Side-chain swaps in a minibinder against rubrerythrin

The target was rubrerythrin from Oscillospiraceae, a member of a family of non-heme iron proteins. The site lay across two of its helices and the neighbouring loops and strand. All structures and outcomes described here came from computation, and none was measured in an experiment.

Target sequence: MSINVTYPADYPAVEVCGPNPSLARLLNNDLSAAKSEMTAIHQYTYQAWRLEKDYPEISKTLSEIAMVEMRHFHRLGQLISLLGGTPKFFSYQRGITLPWNGKMVDYTADIHKLLKIDIAAEEAAYITYTRQSQCVKDAKVAANLARIAQDEKLHKAVLNKFLQDLSS

Starting binder, 73 residues: KSFDEIFSGFSKKALKELLEWLLDGVDDFSVVNLDKYPPETKKIFEKANKALKDGTLKKPTNEELEEMLKKLE

A model of the two together, with the target as the first chain:
Amino acid sequence: MSINVTYPADYPAVEVCGPNPSLARLLNNDLSAAKSEMTAIHQYTYQAWRLEKDYPEISKTLSEIAMVEMRHFHRLGQLISLLGGTPKFFSYQRGITLPWNGKMVDYTADIHKLLKIDIAAEEAAYITYTRQSQCVKDAKVAANLARIAQDEKLHKAVLNKFLQDLSS
Amino acid sequence: KSFDEIFSGFSKKALKELLEWLLDGVDDFSVVNLDKYPPETKKIFEKANKALKDGTLKKPTNEELEEMLKKLE
């Protein structure tokens, strides 16, 4: 594979500047909302299963990306805990919790459609993590989000390369 | 009071910033460093935070928020 799926820099230490339950809730949305690390893990794993026969290189790469998303998921769970939250598989809206569920995954198996969906999801993740990293008050959480964002930028580029190659 | 009525008179830029944070699921704007934003954007965040805390903000669905963002582009 000519493109790495992990950005070539160390992750920051898993640390926070202090307890912050409101920030823990924000990160819990990054963890397990409809657009989240949990959704990405399961979507890429499902797609890898569906593509294994006809597109084995893309299948293997999606599995590897899913493992990077699992590292993000684990790191977010640790940060949530340090902030004083309990990282359950929910998302938070004002006073209401919404459980994560499998309907949040996109089950499209058409190779062109799924790549376009995934590219858009990776770009949205990159934009979200970058905004959060630039604008949340806790500098240690911010550093973690900035590092995670670099992986998402890389994933978008990898998936876009596959989509372009299929057009040729 | 509708979302549009609560936030009437704010620029497209300020409204876009608010919608992006609401789409992320922010329920307490104290997590956001307001010093990173121009004064008018700081004002819309402060108004949103007050409205969230006192229950007057009827938060749009994520689908509605995405549609609102699309219209601002």

At the start, the binder's second helix lay against target Arg131, Gln132 and Cys135. The loop after it reached target Ser22, Leu23 and Arg25 and hydrogen-bonded to the backbone at Cys135 and Lys137.

1. The first swap was binder aspartate 24 to methionine. The aspartate had formed a salt bridge with target Arg131 and hydrogen bonds with Gln132 and, through its backbone, Asn29. Predicted affinity was higher, and the swap was kept. Met24 retained the backbone bond and packed against target Thr128, Arg131 and Gln132, while binder Glu17 took up a salt bridge with Arg131. The flexible, nonpolar side chain probably suited the carbon-rich parts of these polar residues.

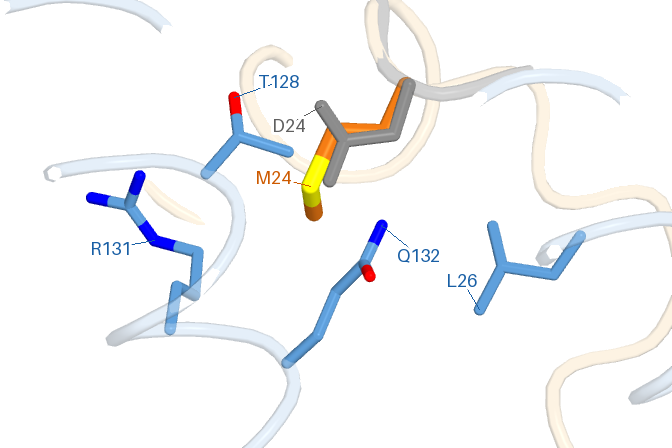
Aspartate 24 to methionine beside target Thr128, Arg131 and Gln132, with the old side chain gray, the new one orange and target residues blue. Throughout, dashed lines are the polar contacts of just the one model drawn; the text follows the consensus of the predictions, so the two can differ.

2. This variant combined binder serine 30 to valine, leucine 52 to valine and glutamate 66 to aspartate. Ser30's backbone had hydrogen-bonded to target Lys137, Leu52 had no consistent target contact, and Glu66 had paired with target Lys35. Predicted affinity was much lower than for the best design so far. The complex could not be modelled reliably, and no single swap could be blamed.

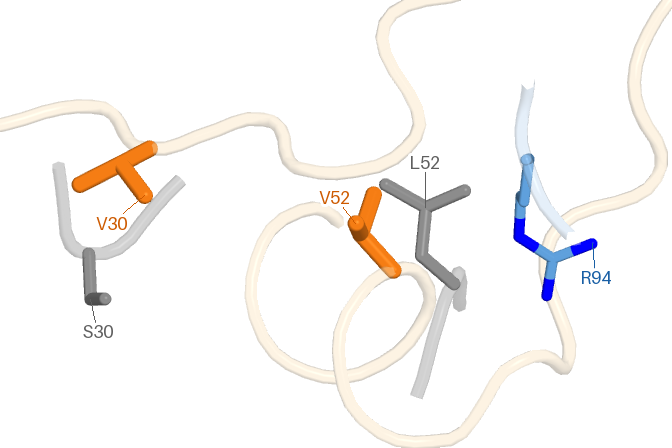
Serine 30 to valine and leucine 52 to valine, overlaid on the earlier design's pose, with target Arg94.

3. Binder leucine 52, on the third helix and without lasting target contact, was changed to tyrosine. The variant was expected to be a much weaker binder. Tyr52 only grazed target Arg25, and binder Asn62 gained contact with target Gln93. Neither explained the drop, though the leucine may have supported the binder's own fold.

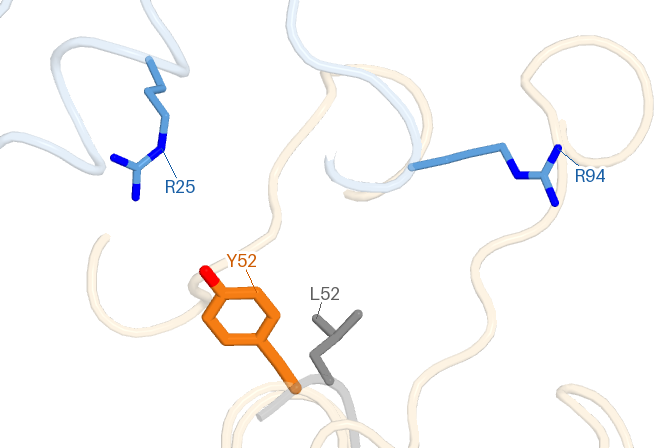
Leucine 52 to tyrosine, with target Arg25 and Arg94.

4. Swapping binder glutamate 66 to tryptophan altered the salt-bridge partner of target Lys35. This design was predicted to bind more weakly. Trp66 found no stable contact, and binder Glu17 stopped packing against target Arg131. The neutral ring apparently offered nothing to replace the charge pair.

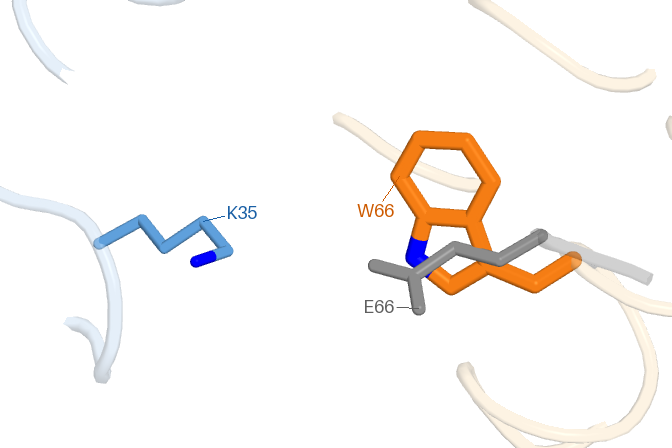
Glutamate 66 to tryptophan, with target Lys35.

5. Next came binder lysine 36 to serine, at a loop position that had just brushed target Gln134 and Cys135. Predicted affinity was lower. The serine touched the same residues just as lightly, so the contacts left the difference unexplained.

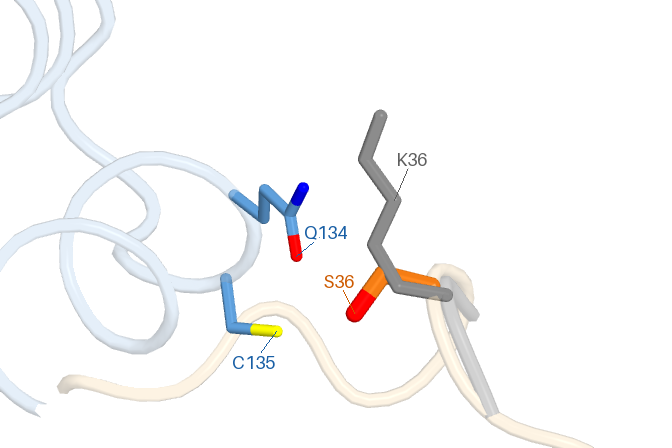
Lysine 36 to serine, with target Gln134 and Cys135.

6. Binder tryptophan 21 to tyrosine changed a helix residue that had rested on target Arg131, Gln132 and Cys135. The variant was predicted to bind far more weakly. Tyr21 kept only Cys135, and binder Glu17 and Glu20 both lost contacts with Arg131, despite a few gains elsewhere. Tryptophan's larger double ring was probably needed to span this patch and keep the helix seated.

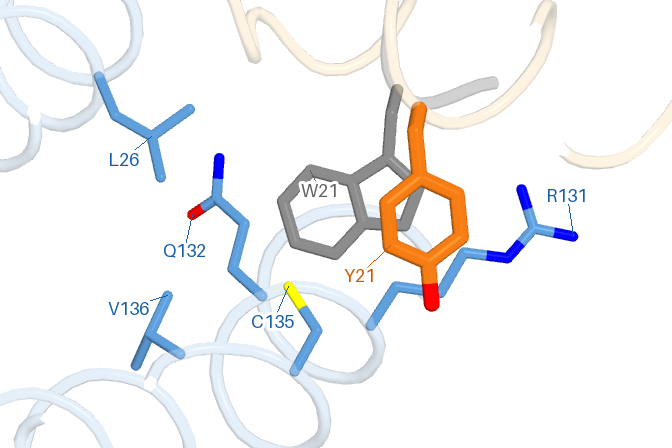
Tryptophan 21 to tyrosine, with target residues including Arg131, Gln132 and Cys135.

7. Binder lysine 59, a loop residue lying against target Arg94, was swapped to glutamine. The result was expected to be a stronger binder and became the best design so far, carrying Met24 and Gln59. The glutamine packed against Arg94 as the lysine had. Removing a positive charge beside the arginine may have relieved repulsion.

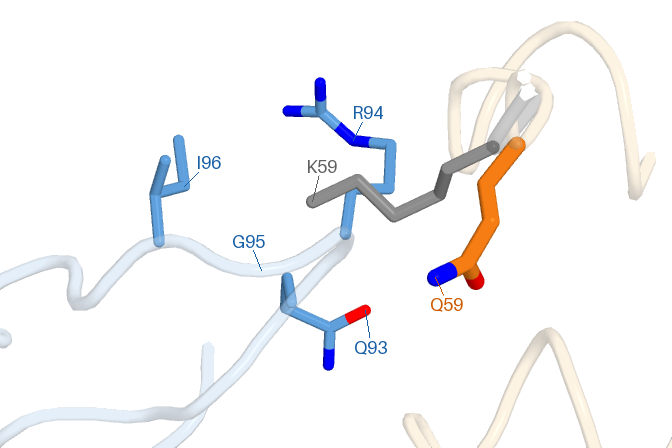
Lysine 59 to glutamine, with target Gln93, Arg94, Gly95 and Ile96.

8. Three binder swaps came together: glycine 25 to methionine, glutamine 59 to tyrosine and asparagine 62 to leucine. Gly25 had lightly touched target Asn29, Tyr92 and Gln93, Gln59 had packed against Arg94, and Asn62 had grazed Gln93. Predicted affinity was far lower. Met25 contacted target Asn29, Ala33 and Gln93, Tyr59 moved to Gln93, and Leu62 only skimmed Lys35. Binder Met24 lost its backbone bond to Asn29. The added bulk may have shifted the fit, but the three effects could not be separated.

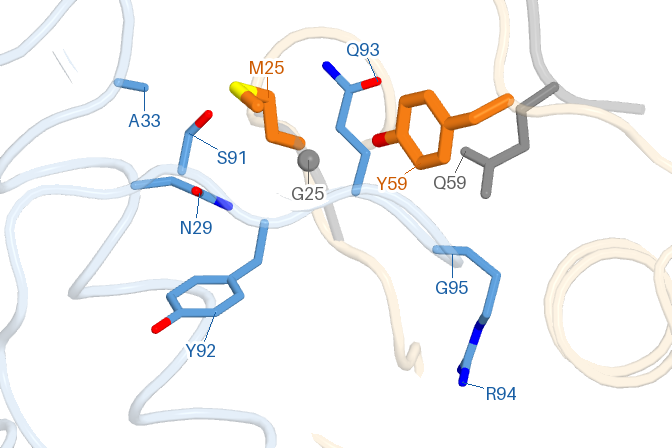
Glycine 25 to methionine and glutamine 59 to tyrosine, with target residues including Asn29, Ala33, Gln93 and Arg94.

9. Binder asparagine 33 to phenylalanine altered a loop residue that had shared a backbone hydrogen bond with target Cys135 and leaned on Lys137. The variant was expected to be a weaker binder. Both contacts survived, leaving no clear cause, although the ring added no new partner.

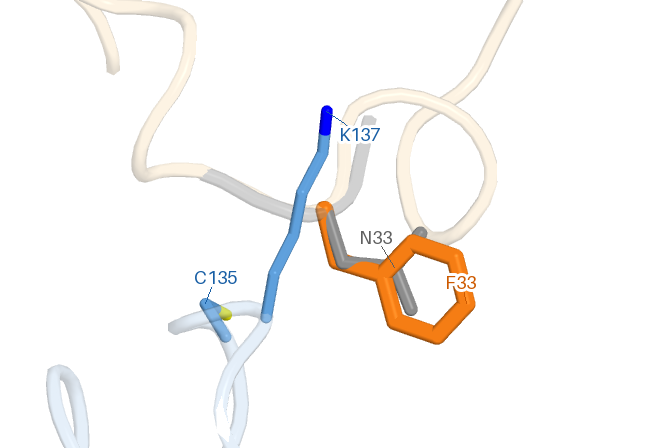
Asparagine 33 to phenylalanine, with target Cys135 and Lys137.

10. The same position, with its contacts to target Cys135 and Lys137, was tried as asparagine 33 to lysine. Predicted affinity was lower. Lys33 kept the backbone bond and packed against target Cys135, Val136 and Lys137, while binder Lys36 engaged Gln134. More contact therefore did not ensure tighter predicted binding. Since both replacements fared worse, the compact asparagine perhaps suited the loop's shape.

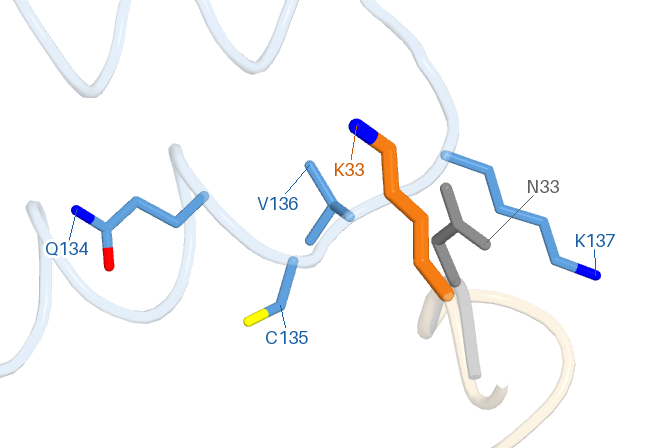
Asparagine 33 to lysine, with target Gln134, Cys135, Val136 and Lys137.

11. This variant joined binder glutamate 20 to asparagine, valine 26 to isoleucine and lysine 36 to methionine. Glu20 had packed against and formed a salt bridge with target Arg131, Val26 had grazed Leu26, and Lys36 had brushed Gln134 and Cys135. The design was predicted to bind more tightly, and all three swaps were carried forward. Asn20 kept the packing without the salt bridge, Ile26 lightly touched target Leu26 and Arg94, and Met36 settled onto Gln134 and Cys135. Binder Leu22 and Gly25 gained backbone hydrogen bonds to Arg94, with Leu22 replacing Gln59 in packing against it. Both methionine's nonpolar contact and this rearrangement may have helped, but no swap was tested alone.

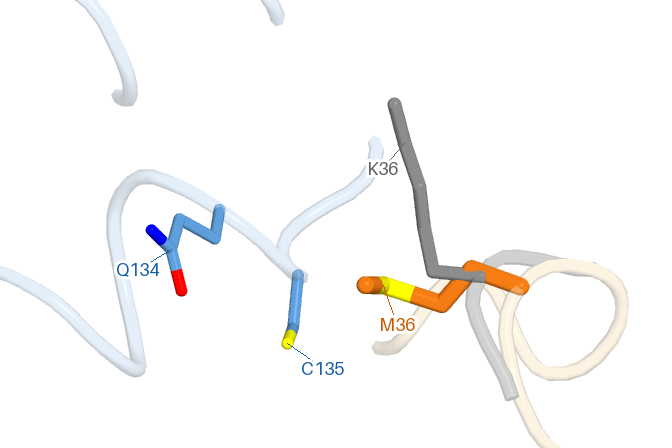
Lysine 36 to methionine, with target Gln134 and Cys135.

12. Binder glycine 25, now bonded backbone to backbone with target Arg94, was swapped to histidine. The variant was expected to be a far weaker binder. No trustworthy binding arrangement emerged. Glycine needs little room and allows unusual backbone angles, and either property may have mattered just past the helix end.

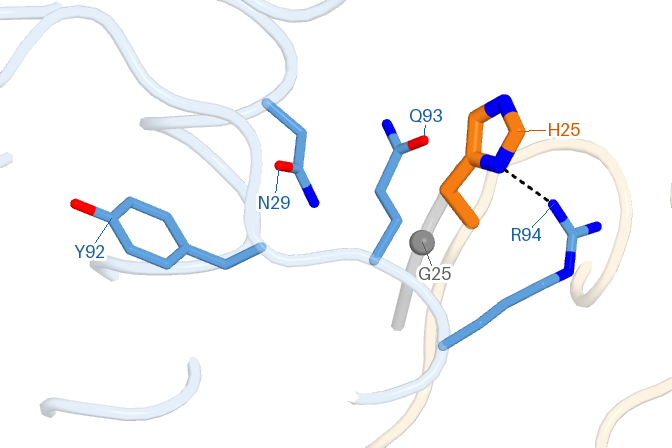
Glycine 25 to histidine, with target Asn29, Tyr92, Gln93 and Arg94.

13. Binder leucine 22 to phenylalanine changed a helix residue that had packed against target Arg94 and hydrogen-bonded to it through the backbone. Predicted affinity was about the same, and leucine stayed. Phe22 preserved both contacts, suggesting that either nonpolar side chain could serve.

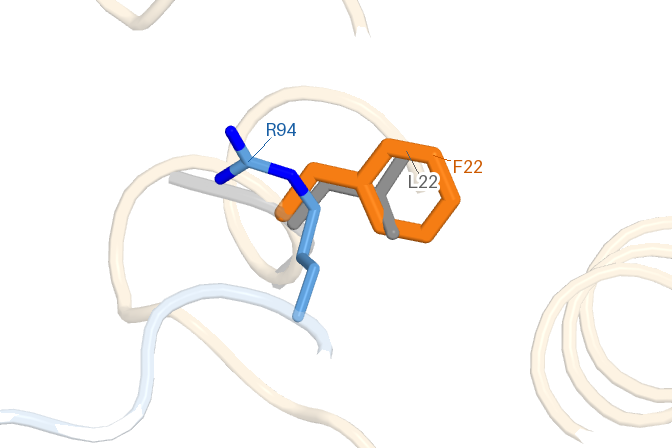
Leucine 22 to phenylalanine, with target Arg94.

14. Binder tyrosine 37, which had rested on target Cys135, was changed to tryptophan. This design was predicted to bind more weakly. Trp37 reached Arg131 as well as Cys135, but binder Asn20 lost Arg131 and Leu22 lost Arg94. Binder Gly25 and Gln59 gained contacts with target Asn29 and Arg94, respectively. The different ring seemed to have shifted the helix unfavorably.

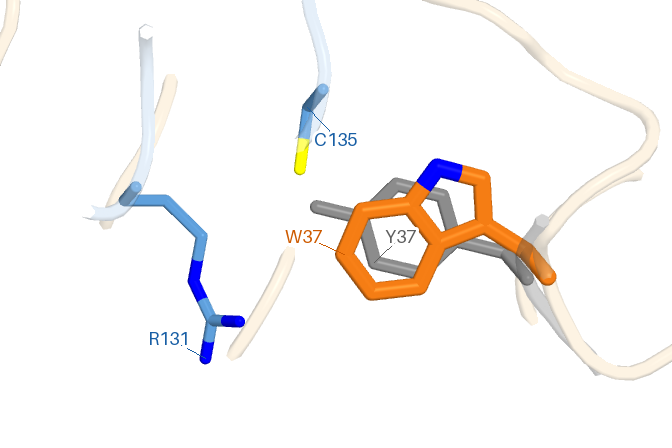
Tyrosine 37 to tryptophan, with target Arg131 and Cys135.

15. Binder leucine 22, with its packing and backbone bond to target Arg94, was next swapped to tyrosine. Predicted affinity was lower. Tyr22 kept both contacts, while binder Gln59 traded a hydrogen bond to Arg94's backbone for packing. Because phenylalanine had been tolerated, the extra hydroxyl was the likely cause.

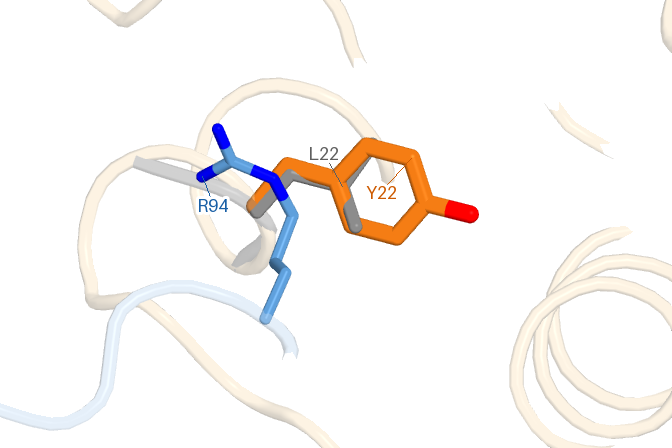
Leucine 22 to tyrosine, with target Arg94.

16. Binder tyrosine 37 to histidine placed a smaller, more polar ring at the position touching target Cys135. The variant was expected to be a weaker binder. His37 still met Cys135, but binder Leu22, Gly25 and Asp27 lost contacts with target Arg94, while Gly25 gained a bond to Asn29 and Gln59 packed against Arg94. With larger and smaller rings both disturbing distant contacts, tyrosine probably helped set the binder's position.

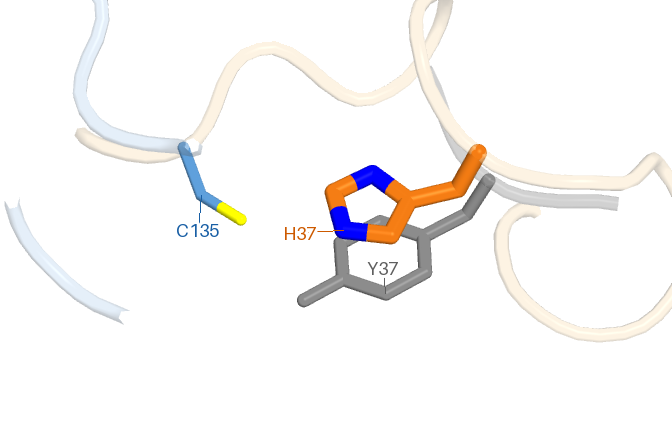
Tyrosine 37 to histidine, with target Cys135.

The best design overall was variant 11, carrying Asn20, Met24, Ile26, Met36 and Gln59. Its complex was modelled with confidence, and its predicted affinity was much higher than the starting binder's.

Final binder: KSFDEIFSGFSKKALKELLNWLLMGIDDFSVVNLDMYPPETKKIFEKANKALKDGTLKQPTNEELEEMLKKLE

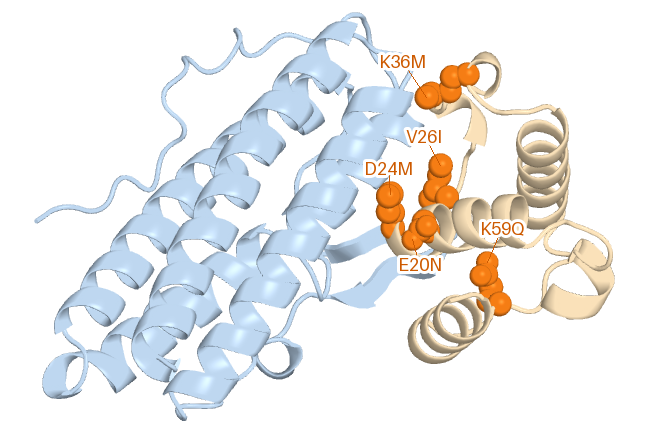
The whole final complex, with the target pale blue, the binder pale orange and side chains that differ from the start as orange spheres.

Against this target, the predictions favored broad packing on the surface from Thr128 to Cys135, supplied by the binder's Trp21, Met24 and Tyr37, with Met36 a plausible but unisolated contributor. Around target Arg94, they favored leucine or phenylalanine at binder position 22, glycine at 25 and neutral glutamine over lysine at 59. Acidic binder residues 17, 27 and 66 paired with target Arg131, Arg25 and Lys35, while the backbone of binder residues 30, 31 and 33 held target Lys137 and Cys135.

The predictions argued against a smaller ring at binder position 21, bulk at 25 or 33, tyrosine at 22, serine at 36, other rings at 37 and tryptophan in place of Glu66. They also favored keeping Leu52, even though it made no lasting contact with the target.